# Mutations in a minibinder against a DUF892 family protein

The target was a DUF892 family protein from an Actinomycetes bacterium.

Target sequence: MAVPGKTIESPRELFFNKLGAALTMEETILELLEKLQEEAHDPALRRNLKQHHRETQGHVENLNQVFTALGRKPEEQPCPAIEGLKKEGDQLLGRVGESLVDSAILDGVIETEHYEIAVYDALIIKAERMGDDDVIALLNENIEEEEATLKKAIAAAEQFAKTTVRQTA

Starting binder sequence: LSEADYERLARVLSAEDLRTALAAARSGGGSPAAERFRRTLRRHGVDIPPDSVSSDDLYRLYIRLSSLRRRIRRRRL

All structures were predicted, and all outcomes were computed from the modelled interfaces rather than measured.

## Step 1: Ile63→Arg

Binder Ile63, in helix 4, rested against target Asp133 and Ala137. With arginine there, the design ranked far lower than the starting binder, which remained the running best. No reliable binding mode emerged. A long, charged side chain probably suited the surface at Ala137 poorly, despite the acidic residues nearby.

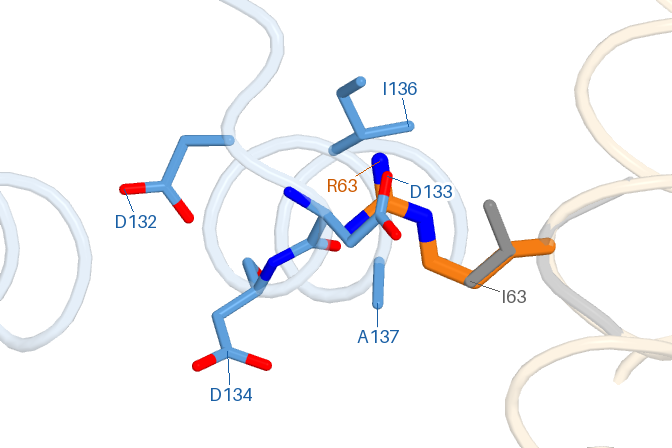
Ile63→Arg overlaid on the earlier pose, with the old side chain gray, the new one orange and target residues, including Asp133 and Ala137, blue. Throughout, dashed lines are the polar contacts of just the one model drawn; the discussion ignores those that don't recur across predictions.

## Step 2: Ile63→Val and Arg74→Val

Valine replaced both Ile63 and Arg74, a helix 4 residue that touched target Ile125 and formed a salt bridge with Glu128. The pair underperformed in silico and was dropped. Its placement was uncertain; reduced packing, the lost charge or both may have been responsible.

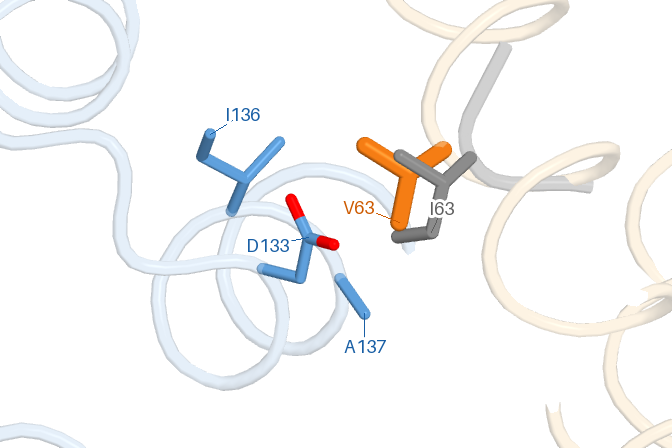
Ile63→Val beside target Asp133, Ile136 and Ala137.

## Step 3: Leu18→Ala and Arg70→Met

Binder Leu18, in helix 2, lay against target Glu144, while Arg70, in helix 4, touched Ile143 and paired with Glu144 and Glu147. Predicted affinity fell sharply, and neither mutation was kept. The modelled complex was unreliable, and the effect of shortening the leucine could not be separated from that of removing the charge.

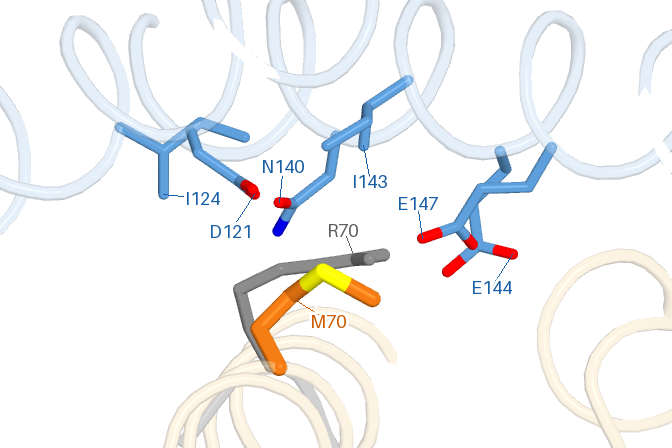
Arg70→Met near target Asp121, Ile143, Glu144 and Glu147.

## Step 4: Arg26→Gln

Arg26, in binder helix 2, formed a salt bridge with target Glu141. The glutamine variant ranked lower and was set aside. It had no well-defined pose, but the result suggested that a shorter, neutral amide could not replace the charge pairing.

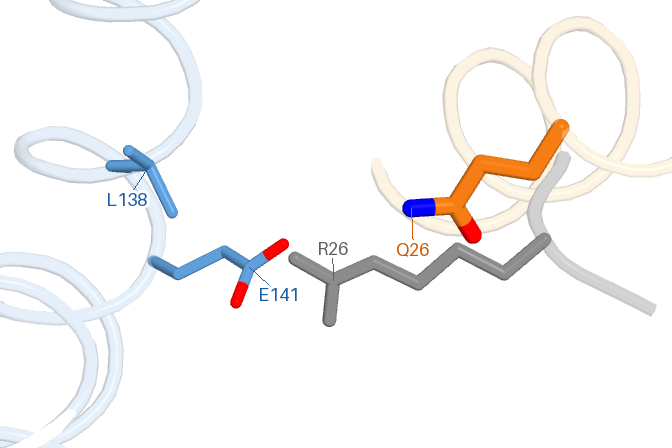
Arg26→Gln beside target Leu138 and Glu141.

## Step 5: Ser66→Ala

Binder Ser66, in helix 4, sat against target Asn140 and hydrogen-bonded to Glu144. The alanine variant outperformed the starting binder in silico and became the running best. Ala66 kept the Asn140 contact without the hydrogen bond. Alanine's stronger helix preference, or the removal of a hydroxyl that was costly to bury, may have outweighed that loss.

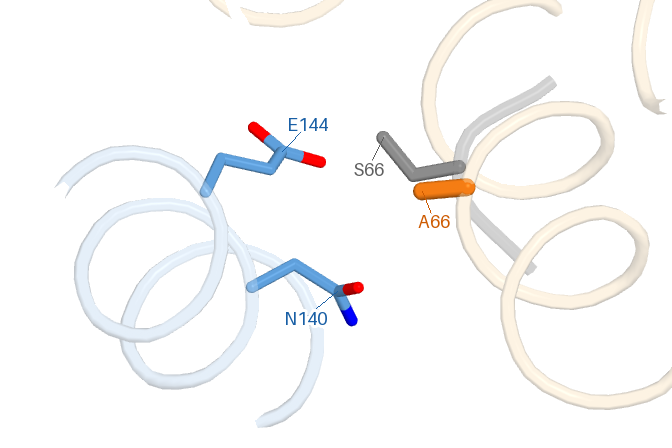
Ser66→Ala beside target Asn140 and Glu144.

## Step 6: Ala10→Gly

Ala10, in binder helix 1, had no consistent contact with the target. Glycine lowered predicted affinity, so alanine stayed. Gly10 made no lasting contact either, leaving the result unexplained by the interface; its flexibility may have destabilized the helix.

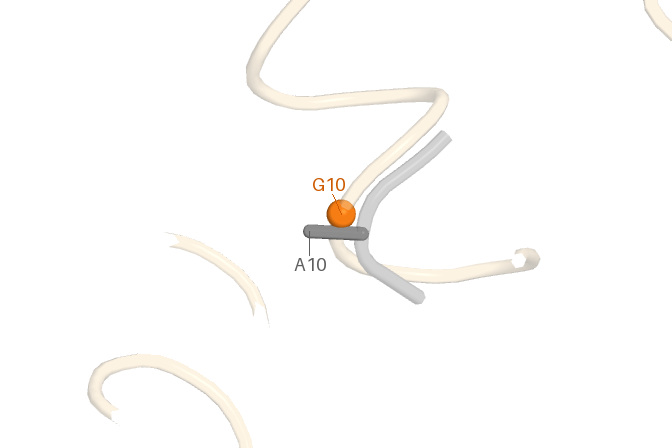
Ala10→Gly, with no target residue close enough to show.

## Step 7: Glu16→Arg

Binder Glu16, in helix 2, leaned on target Ala148. Reversing its charge produced a design that ranked far below the running best and was discarded. It could not be placed with confidence, so the cause was unclear. One possibility was repulsion from neighbouring binder arginines such as Arg19.

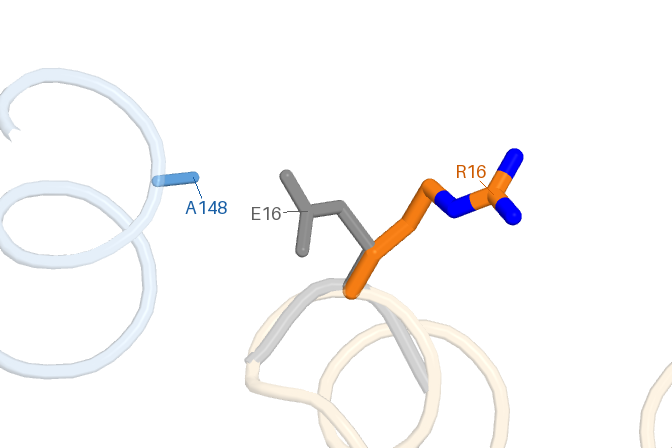
Glu16→Arg overlaid on the earlier pose, beside target Ala148.

## Step 8: Gly29→Ser and Arg73→Ala

Gly29 lay in a binder loop without regular target contact, and Arg73, in helix 4, formed a salt bridge with target Glu147. Predicted affinity rose, and both mutations entered the running best. Neither new residue engaged the target steadily, so the contacts did not account for the gain, and neither mutation could be credited alone. The bridge may have been dispensable because binder Arg69 and Arg70 also paired with Glu147.

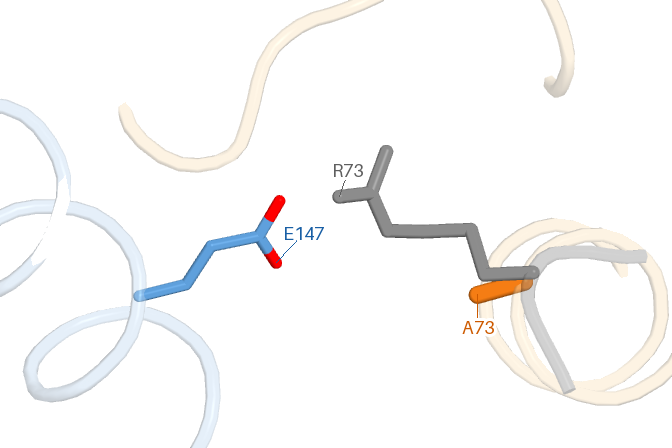
Arg73→Ala beside target Glu147.

## Step 9: Ala15→Lys and Arg70→Tyr

Binder Ala15, in helix 2, sat against target Glu144 and Glu147. Arg70 by then bridged to target Asp121 and Glu147 and still touched Ile143. The double mutant underperformed by a wide margin in silico and was dropped. No dependable arrangement was found. Lysine may have crowded a tight site, or tyrosine may have left the acidic residues short of a partner.

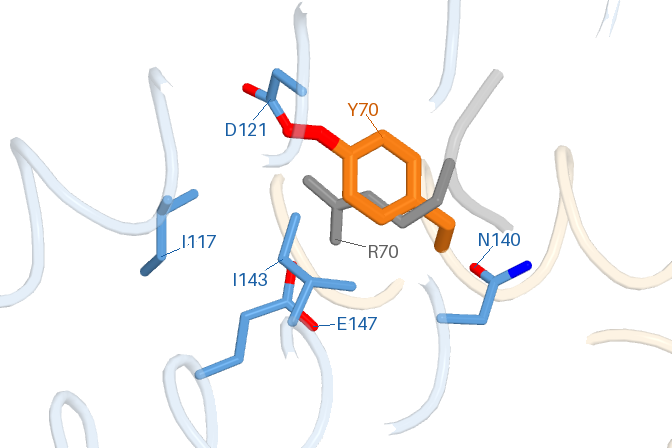
Arg70→Tyr near target Asp121, Ile143 and Glu147.

## Step 10: Leu61→Ala

Leu61, in binder helix 4, did not consistently touch the target. The ranking was essentially unchanged with alanine, and the running best kept leucine. Ala61 also stayed out of the interface, suggesting that bulk here mattered little to predicted binding.

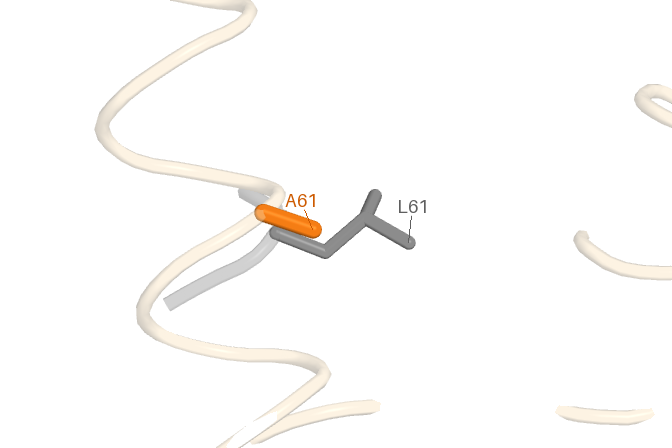
Leu61→Ala, with no target residue within drawing range.

## Step 11: Ala66→Leu and Arg74→Lys

Binder Ala66 contacted target Asn140, while Arg74 lay on Ile125 and paired with Glu128. Together the mutations caused a large fall in predicted affinity and were rejected. The binding geometry was unresolved. Leucine may have been too large for a site that accepted serine and alanine, or lysine may have lacked arginine's reach despite keeping its charge.

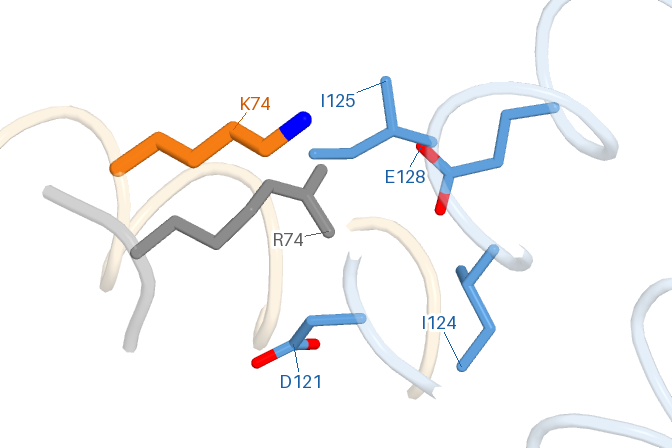
Arg74→Lys overlaid on the earlier pose, near target Ile125 and Glu128.

## Step 12: Arg19→Met

Arg19, in binder helix 2, formed salt bridges with target Glu55 and Glu145 and lay along the latter. The methionine variant ranked higher and became the running best. Met19 packed against Glu144 and Glu145. Its flexible, nonpolar chain probably covered the carbon portions of these glutamates well enough to outweigh the lost bridges.

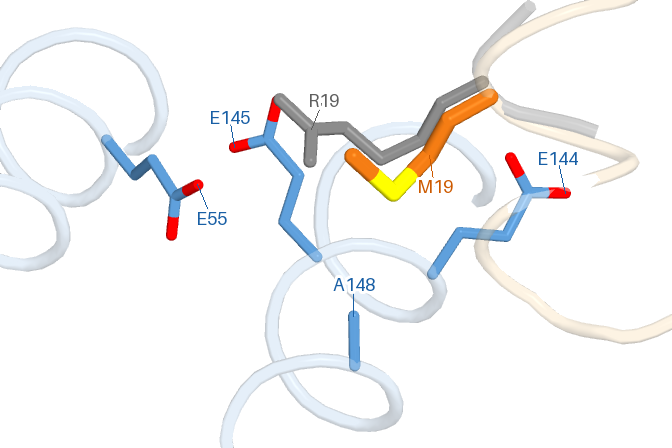
Arg19→Met near target Glu55, Glu144 and Glu145.

## Step 13: Met19→His and Arg74→Tyr

Binder Met19 covered target Glu144 and Glu145, and Arg74 still engaged Ile125 and Glu128. With aromatic rings at both positions, the design ranked far lower and was not retained. The model gave no trustworthy pose, and this step alone could not apportion the loss.

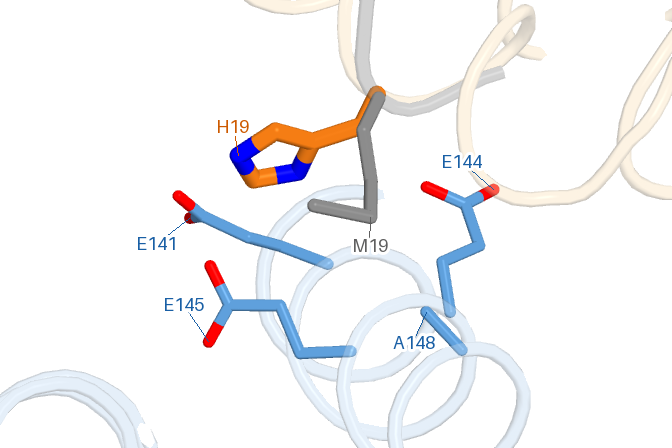
Met19→His near target Glu141, Glu144, Glu145 and Ala148.

## Step 14: Tyr62→Trp

Binder Tyr62, in helix 4, packed against target Ala137 and Glu144 and hydrogen-bonded to the glutamate. Predicted affinity fell steeply with tryptophan, so tyrosine stayed. The variant's orientation was uncertain. The larger ring probably fitted poorly, and it lacked tyrosine's hydroxyl.

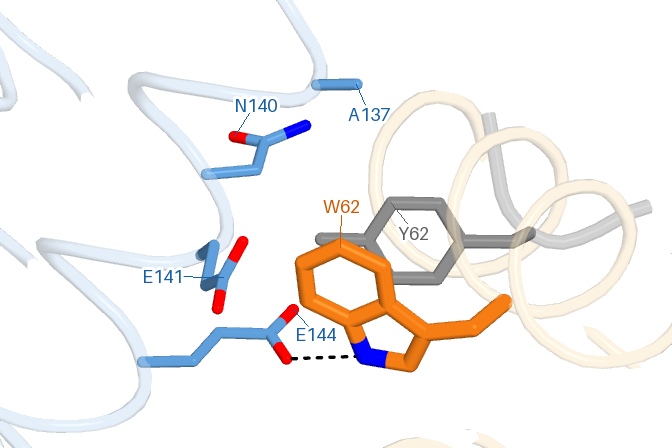
Tyr62→Trp beside target Ala137, Asn140, Glu141 and Glu144.

## Step 15: Met19→His

Binder Met19, which touched target Glu144 and Glu145, was next changed to histidine alone. This variant greatly underperformed the running best in silico, and methionine was kept. His19 retained only the Glu145 contact, suggesting that a short, rigid ring could replace neither methionine's packing nor arginine's salt bridges. Because histidine sufficed for a large loss, the effect of Arg74→Tyr in step 13 remained unknown.

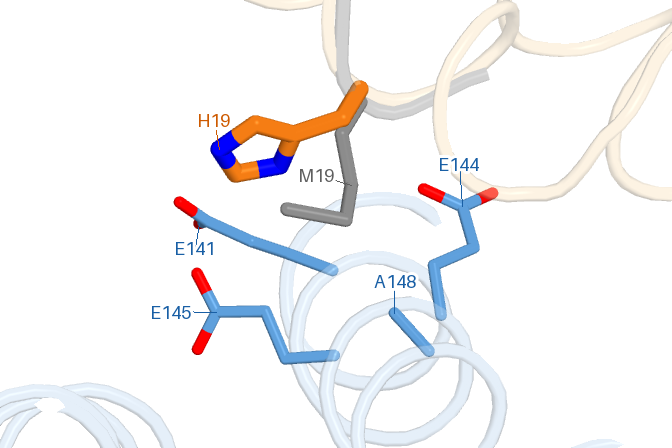
Met19→His beside target Glu144 and Glu145.

## Step 16: Ser67→Leu and Arg75→Glu

In binder helix 4, Ser67 only grazed target Glu128 and Ile136, and Arg75 had no stable target contact. Predicted affinity rose, and the running best took both mutations. Leu67 packed against Glu128 and Ile136, whereas Glu75 stayed outside the interface. Binder Arg71 also gained a salt bridge with target Glu128, and binder Glu16 regained contact with Ala148. Leucine plausibly filled a partly nonpolar gap, although its contribution was not isolated.

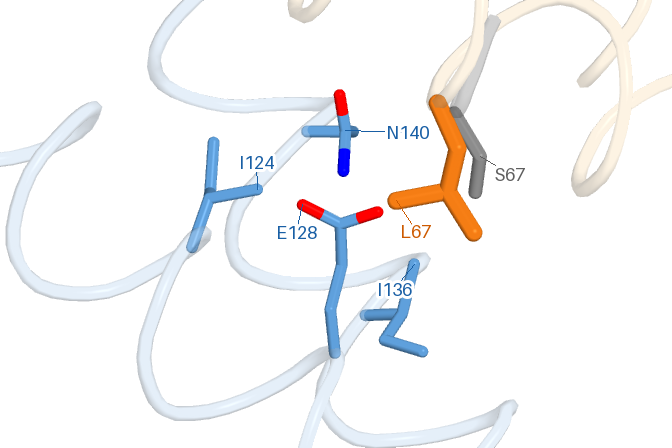
Ser67→Leu near target Ile124, Glu128, Ile136 and Asn140.

## Step 17: Tyr59→His and Arg69→His

Binder Tyr59 hydrogen-bonded to target Asp134 and the backbone of Asp133 and rested on Ala137. Arg69, also in helix 4, paired with target Glu147. The double histidine variant ranked far lower and was discarded. Its contacts could not be assigned reliably. Histidine, shorter than either residue and mostly neutral, may have failed to sustain either set of interactions.

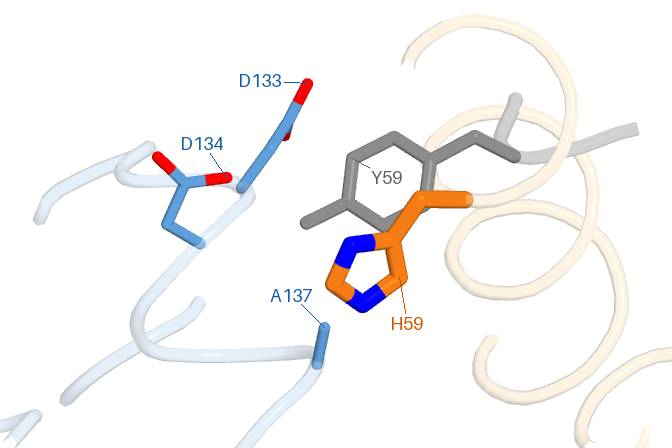
Tyr59→His beside target Asp133, Asp134 and Ala137.

## The resulting design

The best design came from step 16 and carried Arg19→Met, Gly29→Ser, Ser66→Ala, Ser67→Leu, Arg73→Ala and Arg75→Glu. It ranked far higher than the starting binder, and its interface was predicted with confidence.

Final binder sequence: LSEADYERLARVLSAEDLMTALAAARSGSGSPAAERFRRTLRRHGVDIPPDSVSSDDLYRLYIRLALLRRRIARERL

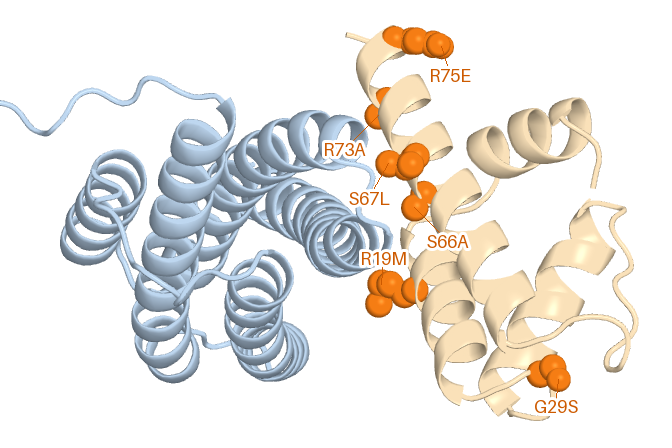
The final complex, with the target pale blue, the binder pale orange and side chains that differ from the start as orange spheres.

## What the predictions favored

Binder helices 2 and 4 carried the interface across an acidic, helical target surface with nonpolar patches. Single mutations favored Met19 against target Glu144 and Glu145, Arg26 opposite Glu141, Tyr62 and Ile63 over Ala137, and a small Ala66 against Asn140.

Paired mutations gave weaker support for a small side chain at binder position 15, leucines at 18 and 67, a hydrogen-bonding tyrosine at 59, and arginines at 69, 70 and 74 facing target carboxylates.

The predictions did not reward positive charge everywhere: arginine was strongly disfavored at binder positions 16 and 63, and higher-ranking designs gave it up at 19, 73 and 75. They also argued against histidine at 19, tryptophan at 62 and glycine at helical position 10. Overall, they favored closely fitting side chains on the target's helices, with arginines at selected acidic residues.